# Side-chain swaps in a minibinder against MraZ

The target is the transcriptional regulator MraZ from an Ignavibacteria bacterium.

Target sequence: MCLREPSEIIKTHLISEEELAEKFKGFTGSFRYSVDAKNRISIPARLRREISEDLDKRFIILSDTDDKCIKLYPQSVFRNILESISKANPFNPVNAYARRRLLANVYEEEMDGQYRIKLPGELLKKTNINGECLVIGVGDYIEIWNPEEFEKYLKESTDQFQGNFGELLASVMNDTK

Starting binder: MSEEQKKRIKELQQEIKQVSRMYTAAAVMLQIAKEEGDKESIKEIRQFMKMLRKARAQLIKEMLKILNS

Predicted complex (target, then binder):
């Protein structure tokens, strides 16, 4: 067994709460959790502190387009992303129409009093999550993965892309269409 | 954790955040292309998203390696 002990993962993330809040804005790290019999998962306390205290008890939930993970966006984060897309081309009615269609096709759930959120059964099935999972922070939203699929995902990075991130970003920005 | 490692974690966190936001924006554009039936845009956007996923996986792997060291 090559799995790390939970205490080692916790020790790795035991930077003081004040230090973490100031130095690592946004979510970082990984957590092993289980989806319970009612399809709920606990939201880690560190993530709860990074989510707006008064507005972001609701999450927008959808699967990745390749059905590899479940994505949980705090409602305000998702709204801000959509507003950024709309501002880039505010006179394009297709963007506004597509934005409304996207919102109609996502799931919305609220954390309960024990900071758990219900994951749609359809998404759990698509992503092959049926018990143990990894909860991964990816900036200002959360991904939930089947652990074996996450390991495959990480191996992909060593096989095909070793480029400088700054060069990749510059290429993407110059290639806007 | 050393000061050099802390600085690198900050950089990685910001890079992961940036690529993750780009991926979300691309996903919205993909939905638009699907509704328009634009097969060429669908292919281009999917390839772009694939590149972003791989770049992001590398960043996450590096971050976790530092956090677990």
């Amino acid at each position: 067994m090559c799995l790390r002990e939970p205490s080692e993962i916790i020790k790795t993330h035991l930077i003081s709460e004040e230090e973490l809040a100031e130095k690592f804005k946004g979510f970082t790290g990984s957590f092993r959790y289980s989806v319970d019999a009612k399809n709920r998962i606990s939201i880690p306390a560190r993530l709860r502190r990074e989510i707006s205290e008064d507005l972001d008890k609701r999450f927008i939930i959808l699967s990745d387009t390749d059905d590899k993970c479940i994505k949980l966006y705090p409602q305000s984060v998702f709204r801000n992303i959509l507003e950024s897309i709309s501002k880039a081309n505010p006179f394009n009615p297709v963007n506004a129409y597509a934005r409304r269609r996207l919102l109609a096709n996502v799931y919305e759930e609220e954390m309960d009093g024990q900071y758990r959120i219900k994951l749609p059964g359809e998404l759990l099935k698509k992503t092959n999550i049926n018990g143990e999972c990894l909860v991964i922070g990816v900036g200002d939203y959360i991904e939930i993965w089947n652990p074996e699929e996450f390991e495959k995902y990480l191996k992909e990075s060593t096989d095909q892309f070793q480029g400088n991130f700054g060069e990749l970003l510059a290429s993407v920005m110059n290639d806007t269409k | 954790m050393s000061e050099e490692q802390k600085k690198r974690i900050k950089e990685l966190q910001q890079e992961i955040k940036q690529v993750s936001r780009m991926y979300t924006a691309a996903a919205v554009m993909l939905q638009i292309a699907k509704e328009e039936g634009d097969k060429e845009s669908i292919k281009e956007i999917r390839q772009f998203m694939k590149m972003l996923r791989k770049a992001r996986a590398q960043l996450i792997k590096e971050m976790l390696k530092i956090l677990n060291s």

All structures and binding outcomes here are computed predictions, not measurements.

## Round 1: Q18G/A25L/L64F

The starting binder is the first template, the best design so far. In helix 1, Q18 grazes target F165 and L169, and A25 rests on target I85; helix 2's L64 has no steady partner. With Q18G/A25L/L64F, the predicted hold loosens. No reliable pose emerges, though glycine may destabilize the helix or leucine crowd target I85.

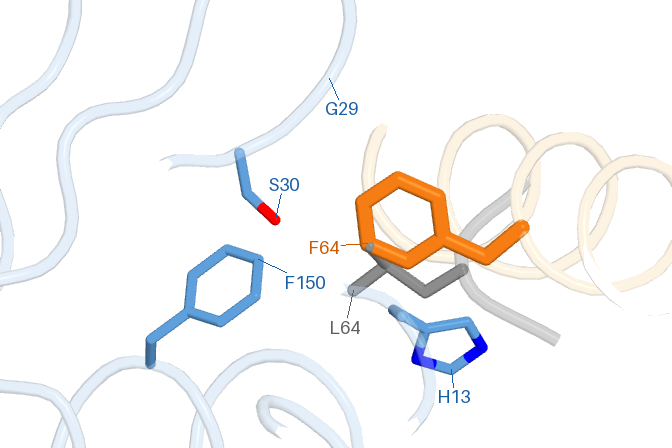
L64F near target H13 and F150, with the old side chain gray, the new one orange and target residues blue. Each close-up shows one of several predicted models, with close polar atoms joined by dashes; some don't hold up in repeat predictions, and the text doesn't count them.

## Round 2: I60V

I60, in helix 2, packs against target L154. I60V weakens predicted binding. The pose becomes uncertain, suggesting that even one lost carbon leaves this hydrophobic spot underfilled.

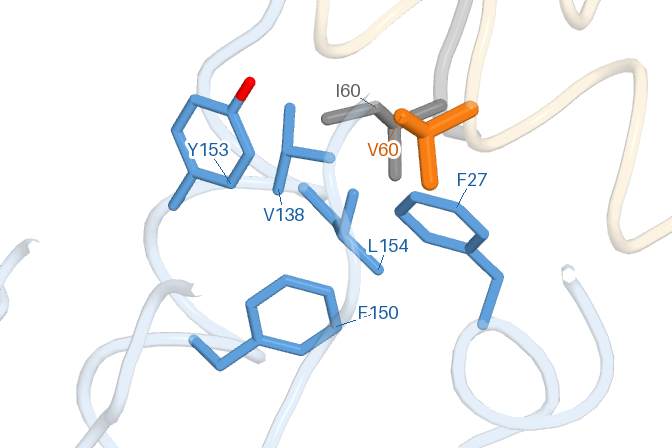
I60V beside target F27, F150 and L154.

## Round 3: Y23L/R56P/I60V

Helix 1's Y23 hydrogen-bonds to target D64 and leans on target K71. Helix 2's R56 salt-bridges target E143 and hydrogen-bonds to target Y153, while I60 meets target L154. The variant is predicted to underperform the template. Its placement is unresolved, but I60V already loses alone, and proline tends to break helices.

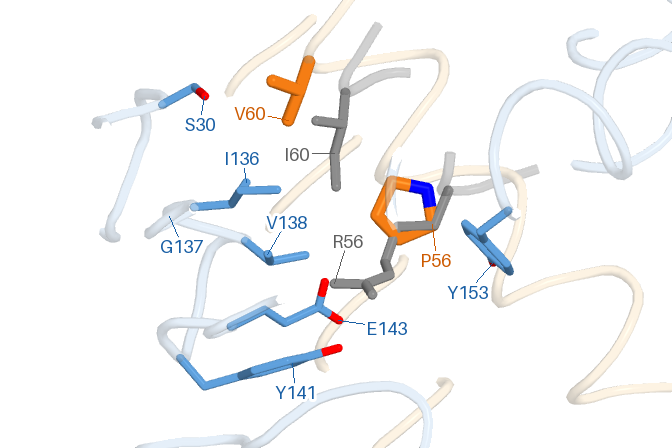
R56P/I60V near target V138, E143 and Y153.

## Round 4: Q58V/I60V/N68M

Along helix 2, Q58 contacts target F161, I60 contacts target L154, and N68 brushes target T12. The computed verdict is much worse binding. Without a dependable pose, the loss beyond that of I60V is unexplained.

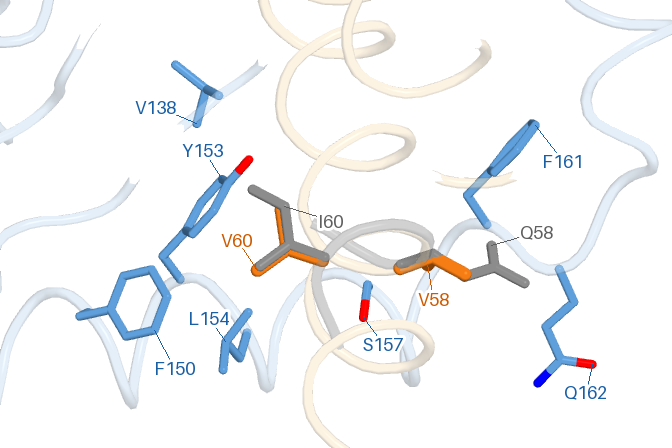
Q58V/I60V laid onto the template's pose, near target L154 and F161.

## Round 5: Q13M/R56E/K61M

Helix 1's Q13 hydrogen-bonds to the backbone of target F24, R56 pairs with target E143, and helix 2's K61 touches target T158. With these swaps, the modelled hold loosens sharply. No trustworthy pose results; repulsion between the new glutamate and target E143 is one plausible cause.

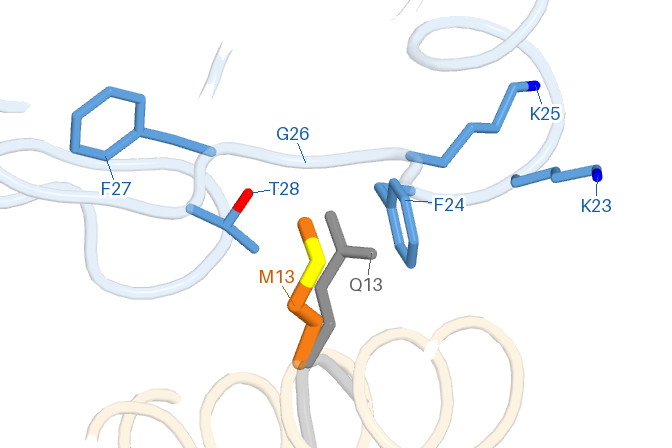
Q13M laid onto the template's pose, near target F24 and G26.

## Round 6: R53F

R53, in helix 2, salt-bridges target D66, and its backbone hydrogen-bonds to target Y153. R53F greatly improves predicted binding and becomes the template. The ring packs against target K68, W145 and Y153, and the backbone bond survives. Burial against aromatic neighbors apparently outweighs the lost salt bridge.

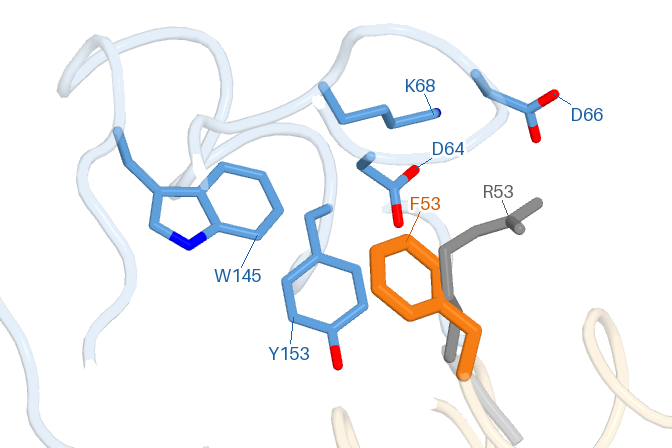
R53F among target D66, K68, W145 and Y153.

## Round 7: F48R/F53H/Q58V

In helix 2, F48 rests on target V172, F53 occupies its aromatic site, and Q58 now hydrogen-bonds to the backbone of target S157. The variant is predicted to trail the template. R48 gains a salt bridge to target D175 and V58 packs on target F161 and F165, but H53 loses target K68 and W145. The smaller, more polar ring may be the cost.

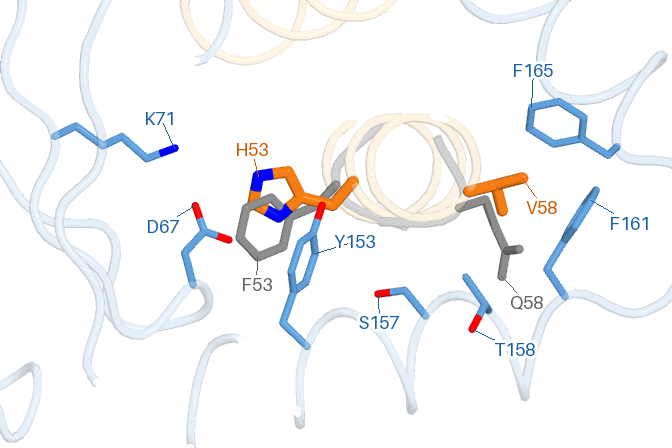
F53H/Q58V near target Y153, F161 and F165.

## Round 8: T24M/A55W/I60M

Helix 1's T24 hydrogen-bonds to target Y73 and Y141. In helix 2, A55 skims target L168 and I60 meets target L154. The verdict is worse predicted binding. M24 reaches target F78, W55 target F165, and M60 target V138 and F150, but the pose shifts and threonine's hydrogen bonds vanish. Added bulk may displace the binder.

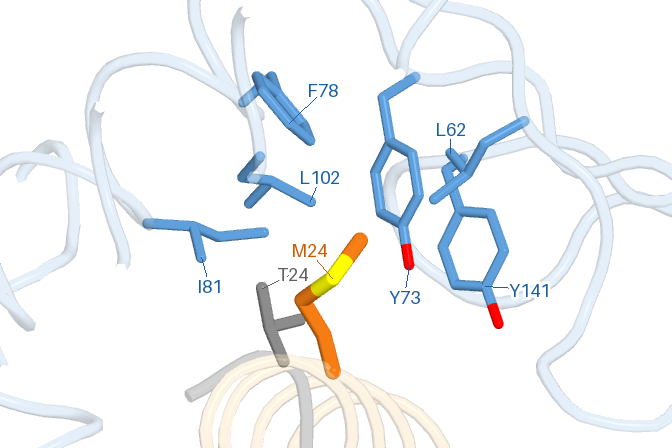
T24M among target Y73, F78, I81 and Y141.

## Round 9: E3L/A27L/F48R

In helix 1, E3 has no steady partner and A27 grazes target T65; F48 rests on target V172. With E3L/A27L/F48R, the predicted hold tightens, and all three carry forward. Only L27 makes steady contacts, with target T65 and K71. Filling that space may explain the gain, though no swap is isolated.

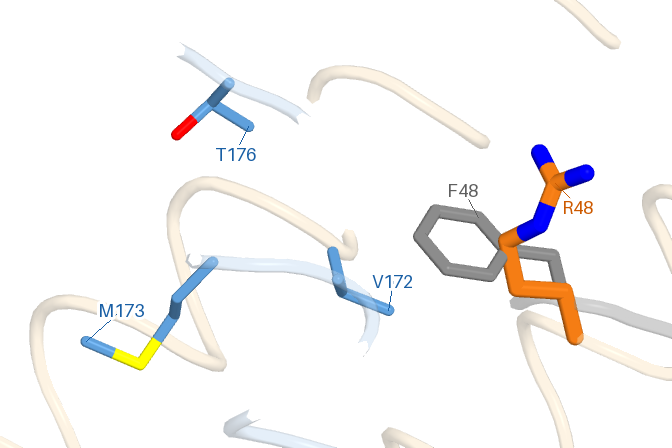
F48R near target V172, M173 and T176.

## Round 10: K54L/R56Y/I60T

Helix 2's K54 touches target S157, R56 pairs with target E143, and I60 packs against target F27 and L154. The combination greatly weakens predicted binding. No pose is dependable, but losing the charge at 56 and making 60 smaller and polar could both contribute.

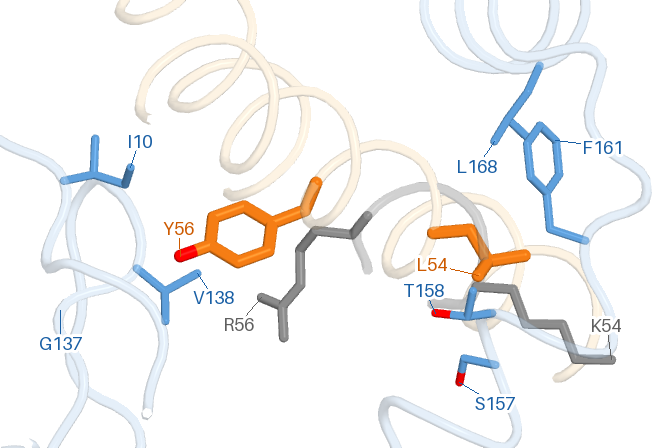
R56Y/K54L near target V138, S157 and F161.

## Round 11: Q13L/A25V/I60Y

Q13 now hydrogen-bonds to the backbone of target G26, A25 rests on target I85, and I60 meets target F27 and L154. The variant is predicted to fall far below the template. L13 loses the hydrogen bond, V25 keeps its partner, and Y60 adds target F150 and Y153. The pose shifts and binder V19 and S20 lose contacts, so tyrosine may be too large here.

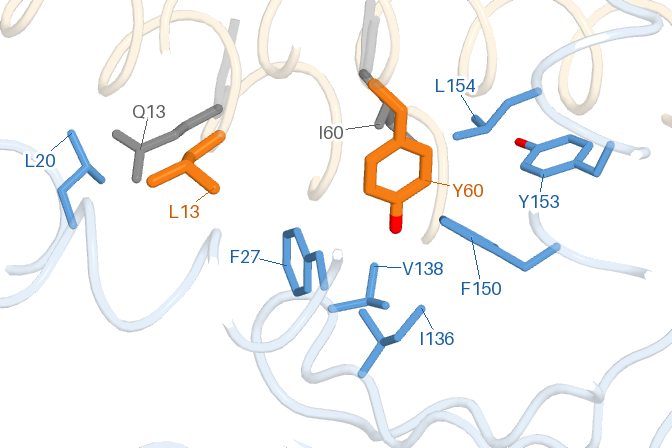
I60Y/Q13L near target L20, F27, F150 and L154.

## Round 12: R56K

R56 bonds to target E143 and Y153 while lying near the like-charged target K71. The computed verdict is roughly steady binding, so the template stays. Lysine keeps the salt bridge and packs on target Y153 instead of hydrogen-bonding to it, suggesting that charge is what matters most.

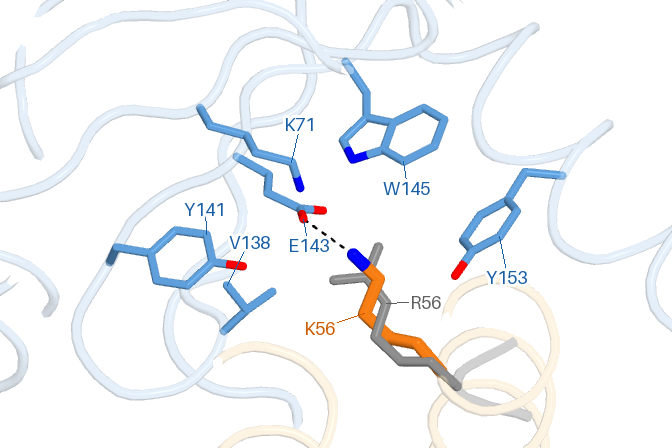
R56K among target K71, E143 and Y153.

## Round 13: S20A/E35D/L67F

In helix 1, S20 packs against target V138 and Y141, with a backbone hydrogen bond to the latter, and E35 bonds to target R101 and N105. Helix 2's L67 has no steady partner. The modelled hold loosens markedly. F67 reaches target K23 and D35 keeps the salt bridge, but both hydrogen bonds and the target V138 contact at 20 disappear, perhaps explaining the drop.

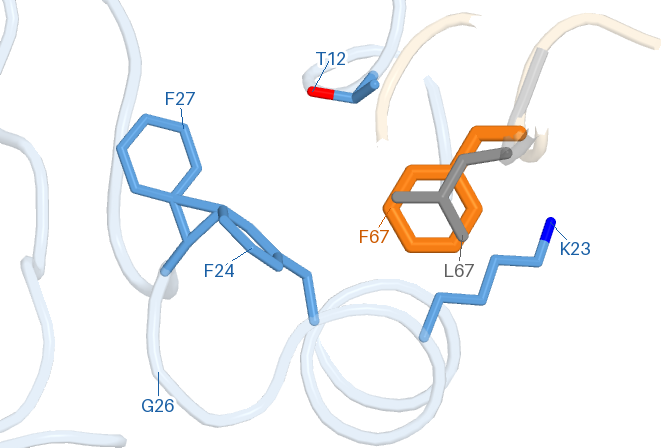
L67F near target K23, F24 and G26.

## Round 14: K17I/M22L/L59K

Helix 1's K17 and M22 touch target G139 and L169 respectively; helix 2's L59 packs on target F165. The swaps strongly weaken predicted binding. Each position keeps its partner and L22 adds target M173, yet binder S20 and T24 lose their hydrogen bonds to target Y141. That loss, or lysine's charge against a hydrophobic ring, may be responsible.

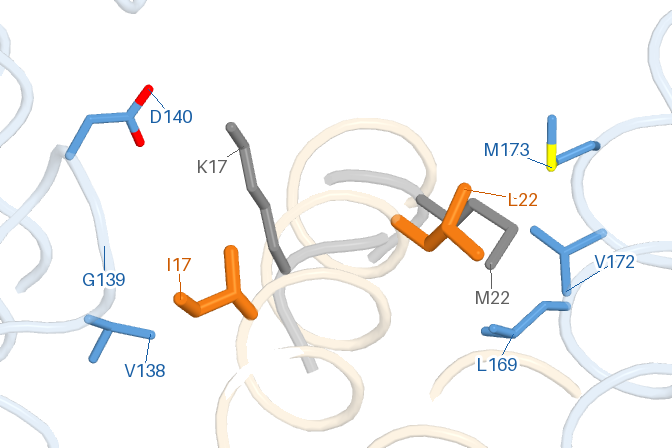
K17I/M22L near target G139, L169 and M173.

## Round 15: M22Q/M29A/R56K

In helix 1, M22 contacts target L169 and M29 target I85; R56 pairs with target E143. The variant is predicted to perform much like the template, which stays. In a shifted pose, A29 loses contact, Q22 hydrogen-bonds to target D175, and K56 keeps the salt bridge. Binder K17 also pairs with target D140, so gains may offset losses.

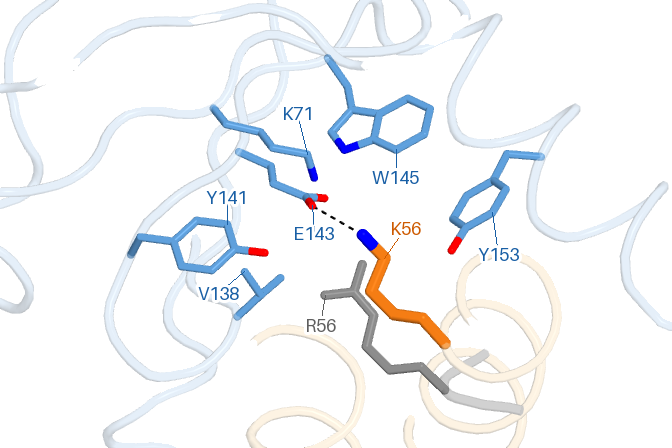
R56K beside target Y141, E143 and Y153.

## Round 16: E15K/L27F/F53I

Helix 1's E15 brushes target F165, L27 contacts target T65 and K71, and F53 packs on target W145 and Y153. The verdict is far worse predicted binding. K15 reaches target M173, and F27 moves to target L62 and D64. I53 loses target W145, as histidine did, again suggesting that this contact matters.

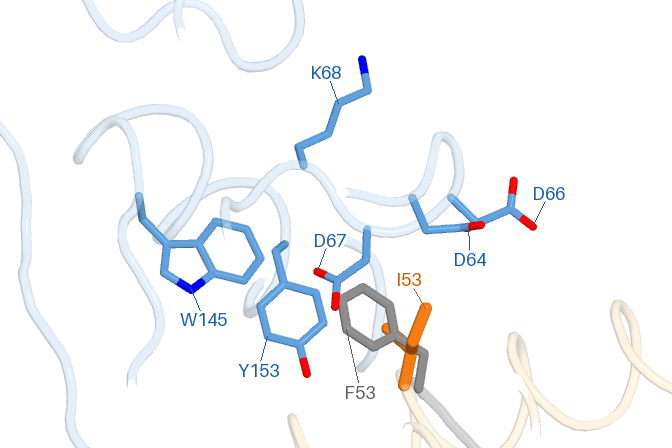
F53I near target D67, W145 and Y153.

## Round 17: L27M/K54N/Q58V

L27 lies against target T65 and K71, K54 against target S157, and Q58 against target F161. With L27M/K54N/Q58V, the predicted hold tightens, and the variant becomes the template. M27 keeps target K71, V58 keeps target F161, and N54 makes only glancing contacts. Binder I60 gains target F150 and binder K61 hydrogen-bonds to target S157, so helix 2 may seat better, though no single swap can be credited.

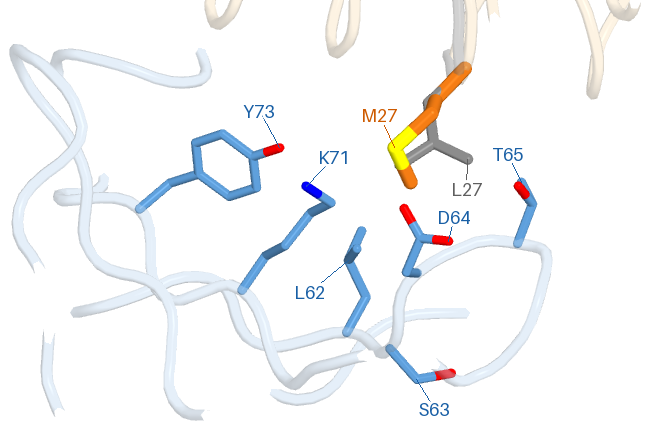
L27M near target L62, T65 and K71.

## What the predictions favor against MraZ

The best design is the round 17 variant, carrying E3L/A27M/F48R/R53F/K54N/Q58V relative to the start. It is predicted to bind far better than the starting binder, with a confidently modelled interface.

Final binder: MSLEQKKRIKELQQEIKQVSRMYTAAMVMLQIAKEEGDKESIKEIRQRMKMLFNARAVLIKEMLKILNS

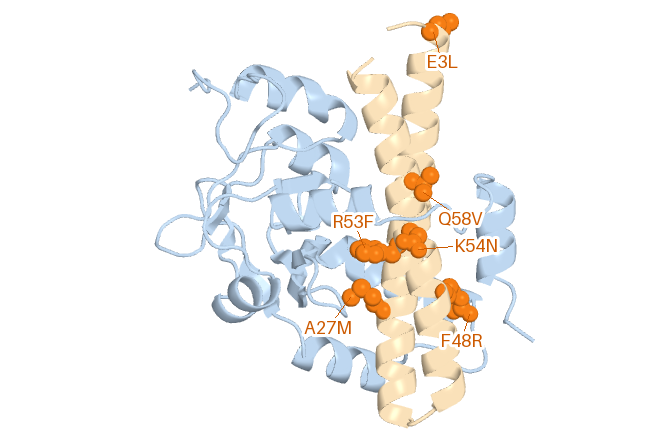
The final complex, with the target pale blue, the binder pale orange and side chains that differ from the start as orange spheres.

The clearest preferences lie in helix 2, where single swaps test them. The predictions favor phenylalanine at 53 against target W145 and Y153, and a positive charge at 56, arginine or lysine, facing target E143. They favor isoleucine at 60 against target F27, F150 and L154: valine loses alone, and every combination changing this position also loses.

Evidence elsewhere comes from combined swaps. It favors small hydroxyl-bearing residues at 20 and 24 near target Y141 and Y73, and a medium-sized, nonaromatic hydrophobic residue at 27 against target K71. The best design also keeps Y23 on target D64, A25 on target I85, and E35 on target R101, while V19, V58 and L59 cover target F161 and F165.

The predictions argue against removing or reversing the charge at 56, placing charge at 59, and adding bulk that shifts the pose. New contacts often fail to compensate when the hydrogen bonds to target Y141 are lost.